User: The target is an archaeal GNAT family N-acetyltransferase.

Target sequence: MSLAIEPARDELALVRRLLAANGLPHADVHDKPQAFHLIHRADELVGAAGLEIHDPHALLRSLVFRPRHRGHGHGTEICRRLERRAQTQDVQTMYLLTTTAAGFFRQRGYEVIKRTAAPAAIQRTSEFSKLCPASATCMAKPLDSSSTNRGR

Starting binder: NEKEEKRKRIVKTFMDMVTFILGVDKDSEEYKELKEFAEEFYEKNEEKFTKENLEKMLDEALEEMKKLLEKLRKKRQ

Co-folded model of the target and the binder:
Amino acid sequence: MSLAIEPARDELALVRRLLAANGLPHADVHDKPQAFHLIHRADELVGAAGLEIHDPHALLRSLVFRPRHRGHGHGTEICRRLERRAQTQDVQTMYLLTTTAAGFFRQRGYEVIKRTAAPAAIQRTSEFSKLCPASATCMAKPLDSSSTNRGR
Amino acid sequence: NEKEEKRKRIVKTFMDMVTFILGVDKDSEEYKELKEFAEEFYEKNEEKFTKENLEKMLDEALEEMKKLLEKLRKKRQ
Repeated sequence: MSLAIEPARDELALVRRLLAANGLPHADVHDKPQAFHLIHRADELVGAAGLEIHDPHALLRSLVFRPRHRGHGHGTEICRRLERRAQTQDVQTMYLLTTTAAGFFRQRGYEVIKRTAAPAAIQRTSEFSKLCPASATCMAKPLDSSSTNRGR
Repeated sequence: NEKEEKRKRIVKTFMDMVTFILGVDKDSEEYKELKEFAEEFYEKNEEKFTKENLEKMLDEALEEMKKLLEKLRKKRQ
């Protein structure tokens, strides 16, 4: 059964509560109504994810799944689809902060960088400047708008 | 109609919190009973579900559903 990724639309209050329940930054959700998505499998809510476009860059944030839905390749599929969405908007590089999932993102082609090496627009986001702990690892992945190099 | 669509949307939001936050299995008896509670909660408070009050009402509903869930689990044991 494939995953459905849909804009949260009028469900931002739900998104906020899902993120809060999982210990993720959530104070700015209502300020960014177009960034958040709900993820369903069949009609069951299984996760959430955020994609902030800061042309020509993007920030992947708030990727979370219910515990029983973790470890099924869902994170990989959602990352791929959000990266492709960013590519169609001419985003050149995806950035993220993570405290626990650096290994997962490295397997997805992300590399650790210093936070100060991120573009100013990314550094000014609420995630980078206020909400995520200083201990979070900053990672980046170049996106190719015409690449035929698909991961295995 | 618009009233029924709003009701369905809010009740779905409640039940997403039940499964995602409270960890209740969609196929469980607790889920069914919490859904009945959620529908009653919406009906009793329909006029309070405004854009300004939505977060307060979601928090109130979640707390009540959590209390009900605890009672349901104790009765089964």

Reply: All structures and outcomes here are computed predictions, untested by experiment.

User: I'm thinking about N1S/R9K/G23D for the binder. Asn1 has no steady contact, Arg9 grazes target Glu11, and loop residue Gly23 grazes target Arg66. Worth it?

Reply: Probably, yes. A gain in binding is predicted, so this becomes the reference, the design to build on and compare against. Ser1 stays free, while Lys9 and Asp23 form salt bridges with target Asp10 and Arg66, respectively. These likely outweigh binder Thr13's lost hydrogen bond to target Glu11.

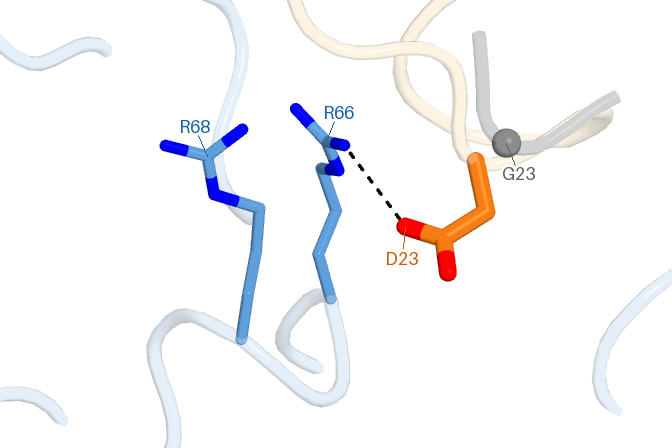
G23D near target Arg66 and Arg68, with the old side chain gray, the new one orange and target residues blue. Each close-up shows one of several predicted models, with close polar atoms joined by dashes; the text goes by what most predictions agree on, which may be fewer bonds.

User: Would E55K/D59N hurt the binder's grip? Both helix 3 acids pair with target Arg17, and Glu55 also with Arg16.

Reply: Yes, predicted binding weakens sharply, so the reference stays. The model cannot place this binder confidently, probably because it loses both acids and brings a positive charge toward the arginines.

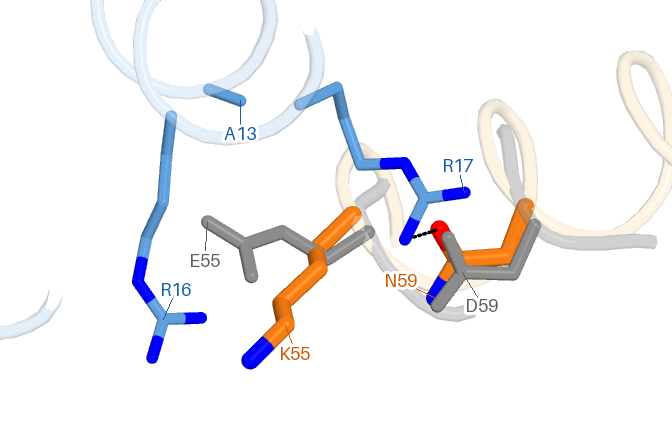
E55K/D59N with target Ala13, Arg16 and Arg17.

User: Is M17W/D23Y a downgrade? Binder Met17, in helix 1, brushes target Leu14 and Arg17, and Asp23 pairs with target Arg66.

Reply: Yes, a large predicted downgrade, with no reliable docking. Tyrosine cannot keep the salt bridge, and tryptophan may be too bulky.

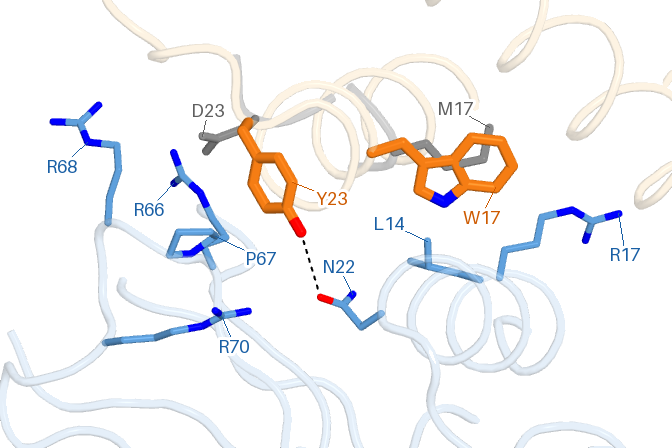
M17W/D23Y with target Leu14, Arg17 and Arg66.

User: Is D16A/L58D worth trying? Binder Asp16 rests on target Leu14 and Leu45, near the like-charged Glu11. Binder Leu58 lies against target Arg17.

Reply: Probably not; binding is predicted to fall steeply, and no convincing complex emerges. Alanine removes a repulsion, but both replacements shrink the packing surface, which may matter more.

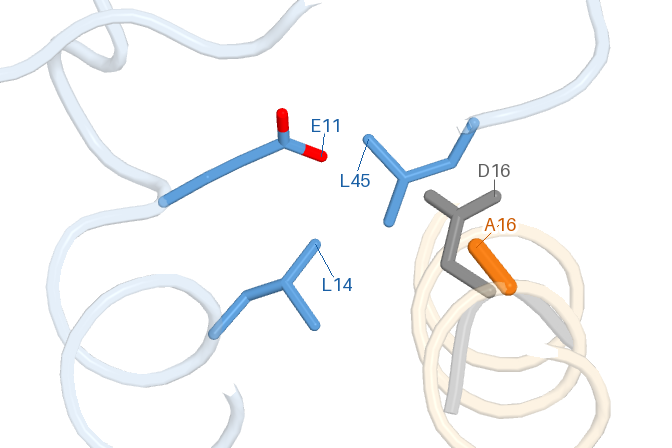
D16A with target Glu11, Leu14 and Leu45.

User: Would K9R/L58I/D59E weaken the hold? Binder Lys9 pairs with target Asp10, while Leu58 and Asp59 engage target Arg17.

Reply: Yes, greatly, in the prediction. Ile58 still packs on target Arg17, but Glu59 hardly reaches it, binder Glu55 loses its bonds to it, and Arg9 has no steady partner. Charges are unchanged, so side-chain length and shape appear to matter.

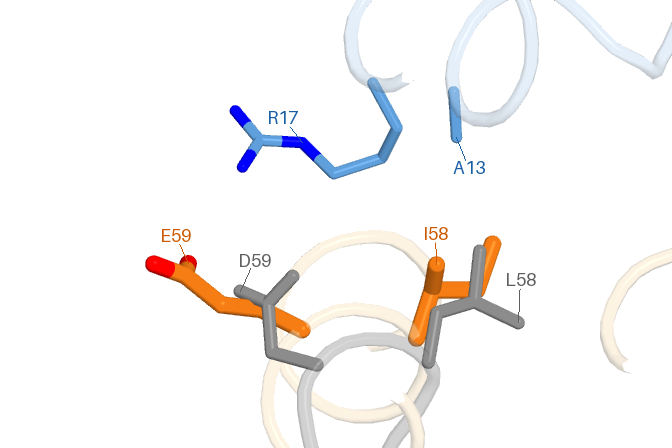
L58I/D59E with target Ala13 and Arg17.

User: Should D23N/D25Q/D59F count as a downgrade? These binder aspartates form salt bridges with target Arg66, Arg68 and Arg17, respectively.

Reply: Yes, a predicted downgrade. Asn23 and Gln25 hydrogen-bond to the same arginines, while Phe59 only skims target Arg17. Neutral groups seem poor substitutes for charge pairs, despite some new packing elsewhere.

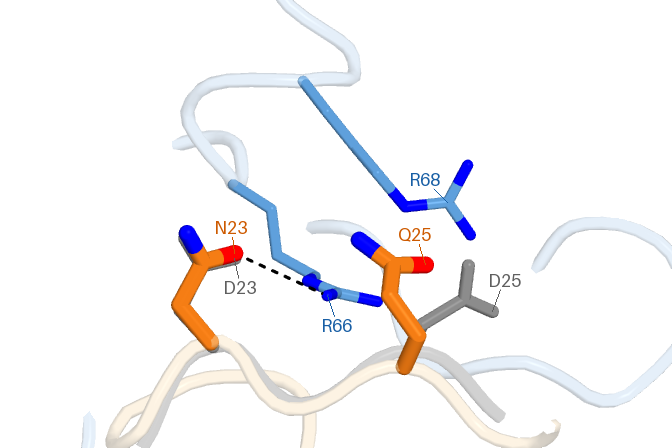
D23N/D25Q with target Arg66 and Arg68.

User: What about K12E/D25N? Binder Lys12 just reaches target His40, and Asp25 pairs with target Arg68. Worthwhile?

Reply: Probably not; weaker binding is expected. Glu12 makes no lasting contact, and Asn25 reduces the salt bridge to a hydrogen bond. Binder Lys26 gains contacts with target Asp43 and Glu44, apparently too little to compensate.

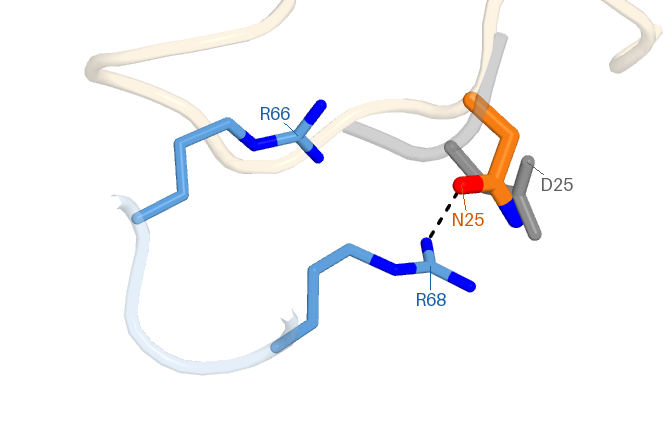
D25N with target Arg66 and Arg68.

User: Would I21V/K26Y hurt? Binder Ile21 packs against target Arg17, Leu18 and Ala21, and Lys26 brushes target Asp43 and Glu44.

Reply: Yes, the modelled grip weakens. Val21 keeps only target Ala21, and Tyr26 merely grazes target Glu44. Valine is probably too short to cover this stretch of target helix.

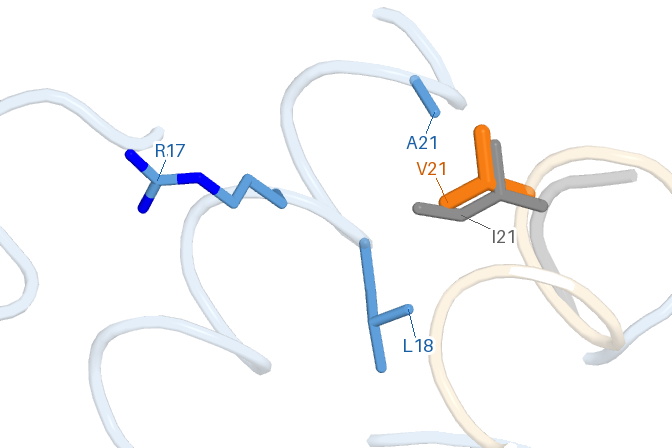
I21V with target Arg17, Leu18 and Ala21.

User: Is K12N/L58A a step down? Binder Lys12 lightly touches target His40, and Leu58 leans on target Arg17.

Reply: Yes, a big one in the prediction, leaving the binder's position uncertain. Losing leucine's packing against the arginine is the likelier cause, though the replacements are not separated.

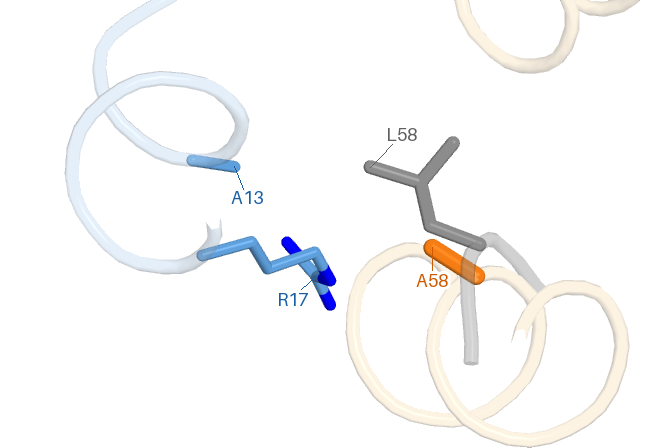
L58A with target Ala13 and Arg17.

User: I'm considering K9S/D25Y. Binder Lys9 and Asp25 pair with target Asp10 and Arg68, respectively. Worth it?

Reply: Probably not; predicted binding drops heavily, with no dependable placement. Neither new side chain is charged, so the lost salt bridges are a plausible cause.

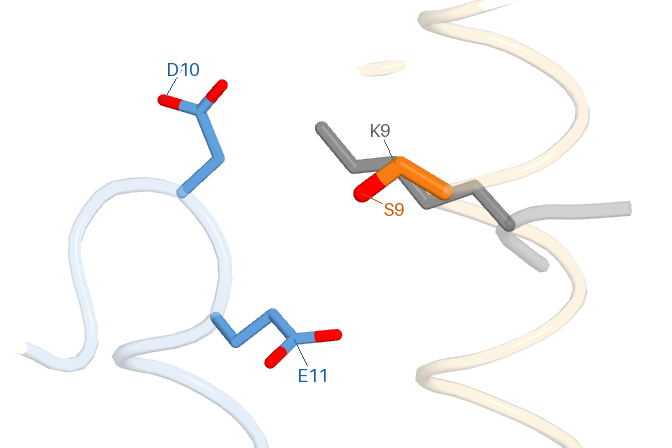
K9S with target Asp10 and Glu11.

User: Would T19Y/D25W/K26N loosen the binder? Its Thr19 backbone hydrogen-bonds to target Arg66, Asp25 pairs with target Arg68, and Lys26 skims target Asp43 and Glu44.

Reply: Yes, a large loss is predicted. Tyr19 keeps the backbone bond and adds hydrogen bonds to target Glu44, Arg66 and His69. Trp25 packs on target Arg68, and Asn26 loses contact. The lost salt bridge may contribute, but the contacts do not explain so large a drop.

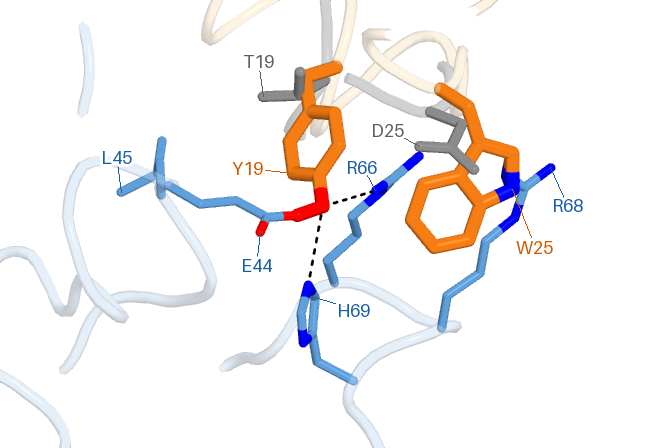
T19Y/D25W with target Glu44, Arg66, Arg68 and His69.

User: Would D25A/L58K be a downgrade? Binder Asp25 pairs with target Arg68, and Leu58 rests on target Arg17.

Reply: Yes, a severe one by prediction, with no trustworthy binding arrangement. Alanine gives up a salt bridge, and lysine probably repels the arginine that leucine covers.

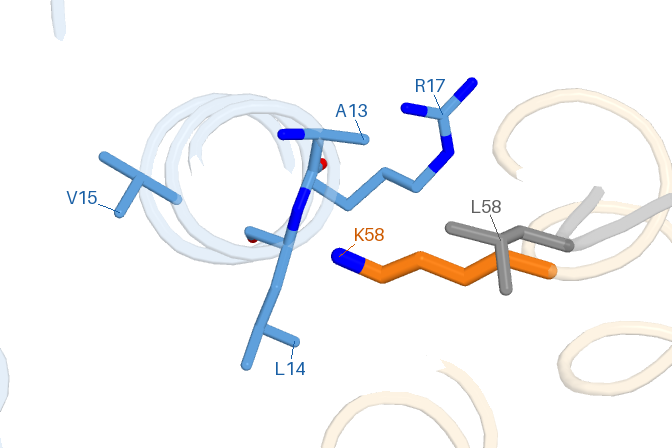
L58K laid onto the reference pose, with target Ala13, Leu14 and Arg17.

User: Is F20L/R73Y worth making? Binder Phe20, in helix 1, sits on target Leu18, Leu45, Val46, Gly47, Val64 and Arg66. Binder Arg73 has no steady partner.

Reply: Probably, yes. Binding is predicted to improve, making this the new reference. Leu20 trades target Val64 for Leu14, and Tyr73 grazes target Arg68. Binder Asp23 gains contacts with target Pro67 and Arg68, while Asp25 loses its salt bridge. Leucine may let the neighboring loop settle closer, though its effect is not isolated.

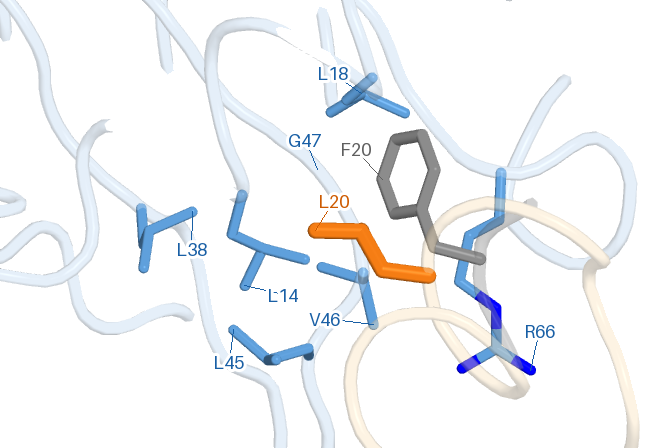
F20L with target Leu14, Leu18, Leu45, Val46, Gly47 and Arg66.

User: Would I21K/D23N/D59K hurt the grip? Binder Ile21 packs on target Arg17 and Leu18, Asp23 now pairs with target Arg66 and Arg68, and Asp59 with target Arg17.

Reply: Yes, predicted binding falls drastically, and the docking becomes uncertain. Removing acids and adding lysines likely turns attraction to these arginines into repulsion.

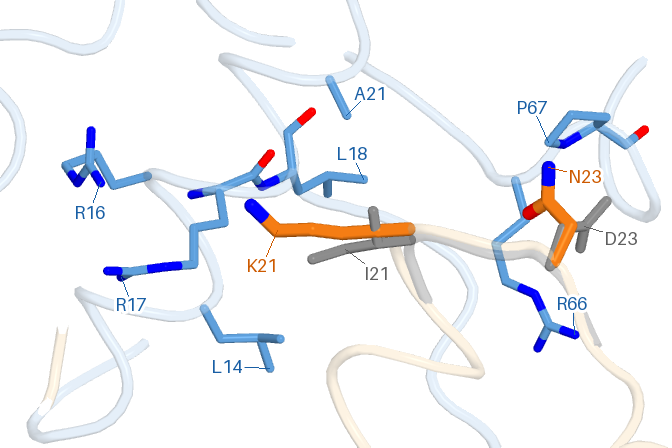
D23N/I21K laid onto the reference pose, with target Arg17, Leu18 and Arg66.

User: Should I regard V24Y/D59E as a downgrade? The backbone of binder Val24 hydrogen-bonds to target Arg66, and Asp59 pairs with target Arg17.

Reply: Yes, a major predicted downgrade, without a credible complex. Tyrosine may disturb the loop, and glutamate may again fit poorly against target Arg17.

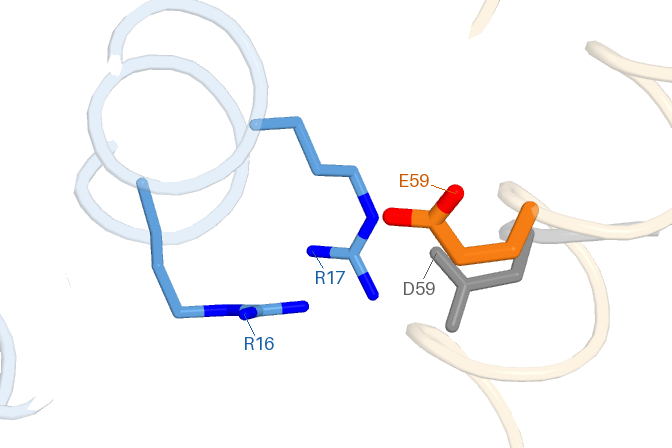
D59E laid onto the reference pose, with target Arg16 and Arg17.

User: How about L20M/I21L? Binder Leu20 covers the patch around target Leu14, Leu18 and Leu45, and Ile21 meets target Arg17 and Leu18. Worth it?

Reply: Probably not; a steep fall in binding is predicted. Met20 loses target Leu14 and Leu21 picks it up, while binder Asp23 loses some contacts with target Pro67 and Arg68. Small changes in hydrophobic shape may shift the adjoining loop.

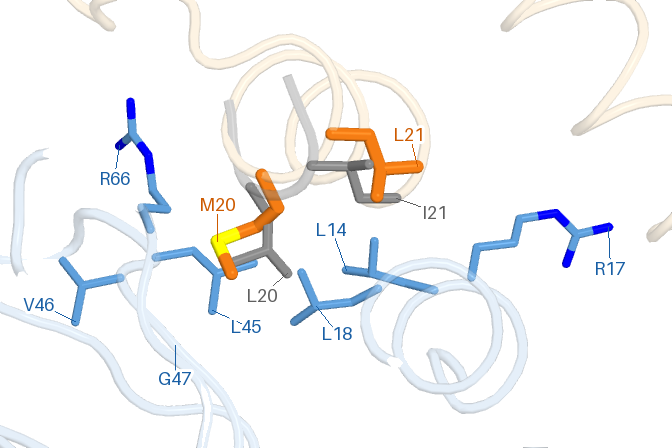
L20M/I21L with target Leu14, Arg17, Leu18 and Leu45.

User: Would M17I/V24A/E55D weaken binding? Binder Met17 packs on target Leu14, Val24 bonds through its backbone to target Arg66, and Glu55 pairs with target Arg17.

Reply: Yes, substantially, according to the model, which finds no assured placement. Aspartate may be too short to preserve Glu55's bonds, but the other replacements could contribute.

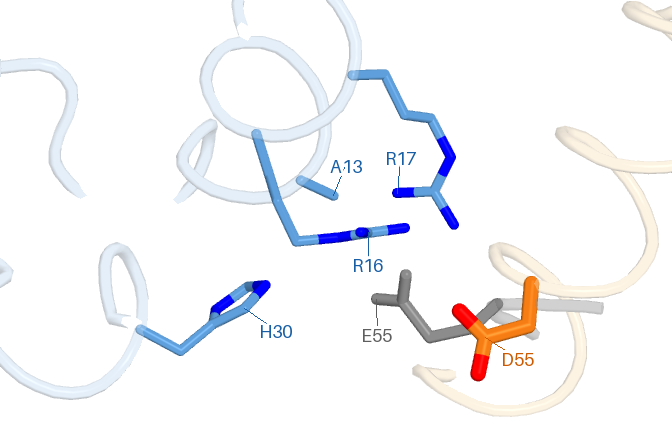
E55D laid onto the reference pose, with target Ala13, Arg16, Arg17 and His30.

User: Is D16K/E36K a downgrade? Binder Asp16 packs on target Leu14 and Leu45 beside the acidic Glu11. Binder Glu36, in helix 2, makes no steady contact.

Reply: No, a predicted upgrade, and it becomes the reference. Lys16 keeps the packing and forms a salt bridge with target Glu11, while Lys36 stays free. Turning repulsion into attraction is the likely reason, even though binder Met17 and Leu20 lose target Leu14 and Val24 loses its backbone bond.

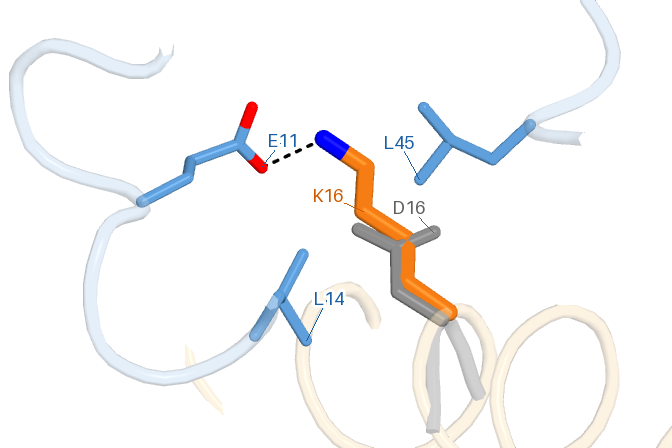
D16K with target Glu11, Leu14 and Leu45.

User: Which design is best overall, and what does this target want?

Reply: The best carries N1S/R9K/D16K/F20L/G23D/E36K/R73Y. It is predicted to bind far better than the start, with a confidently modelled interface.

Its sequence: SEKEEKRKKIVKTFMKMVTLILDVDKDSEEYKELKKFAEEFYEKNEEKFTKENLEKMLDEALEEMKKLLEKLYKKRQ

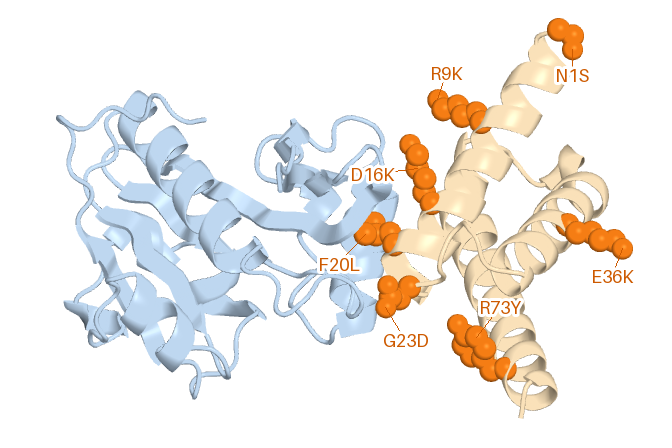
The whole final complex, with the target pale blue, the binder pale orange and side chains that differ from the start as orange spheres.

The predictions favor a hydrophobic center flanked by matched charges. In binder helix 1, Leu20 covers target Leu18, Leu45, Val46 and Gly47, and Ile21 packs on target Arg17 and Leu18. Position 16 suits lysine, which lies across target Leu14 and Leu45 and reaches Glu11. Binder Asp23 supplies a short acid for target Arg66 and Arg68, and the Thr19 backbone also holds Arg66. From helix 3, Glu55 and Asp59 pair with target Arg17 while Leu58 and Leu62 pack against it.

The predictions argue against neutralizing those acids, placing lysines near the target's arginines, or shrinking binder positions 21 and 58. Even conservative swaps at 20, 21, 55, 58 and 59 appear in designs that fare much worse. Because replacements always come in groups, each single-position preference remains an inference.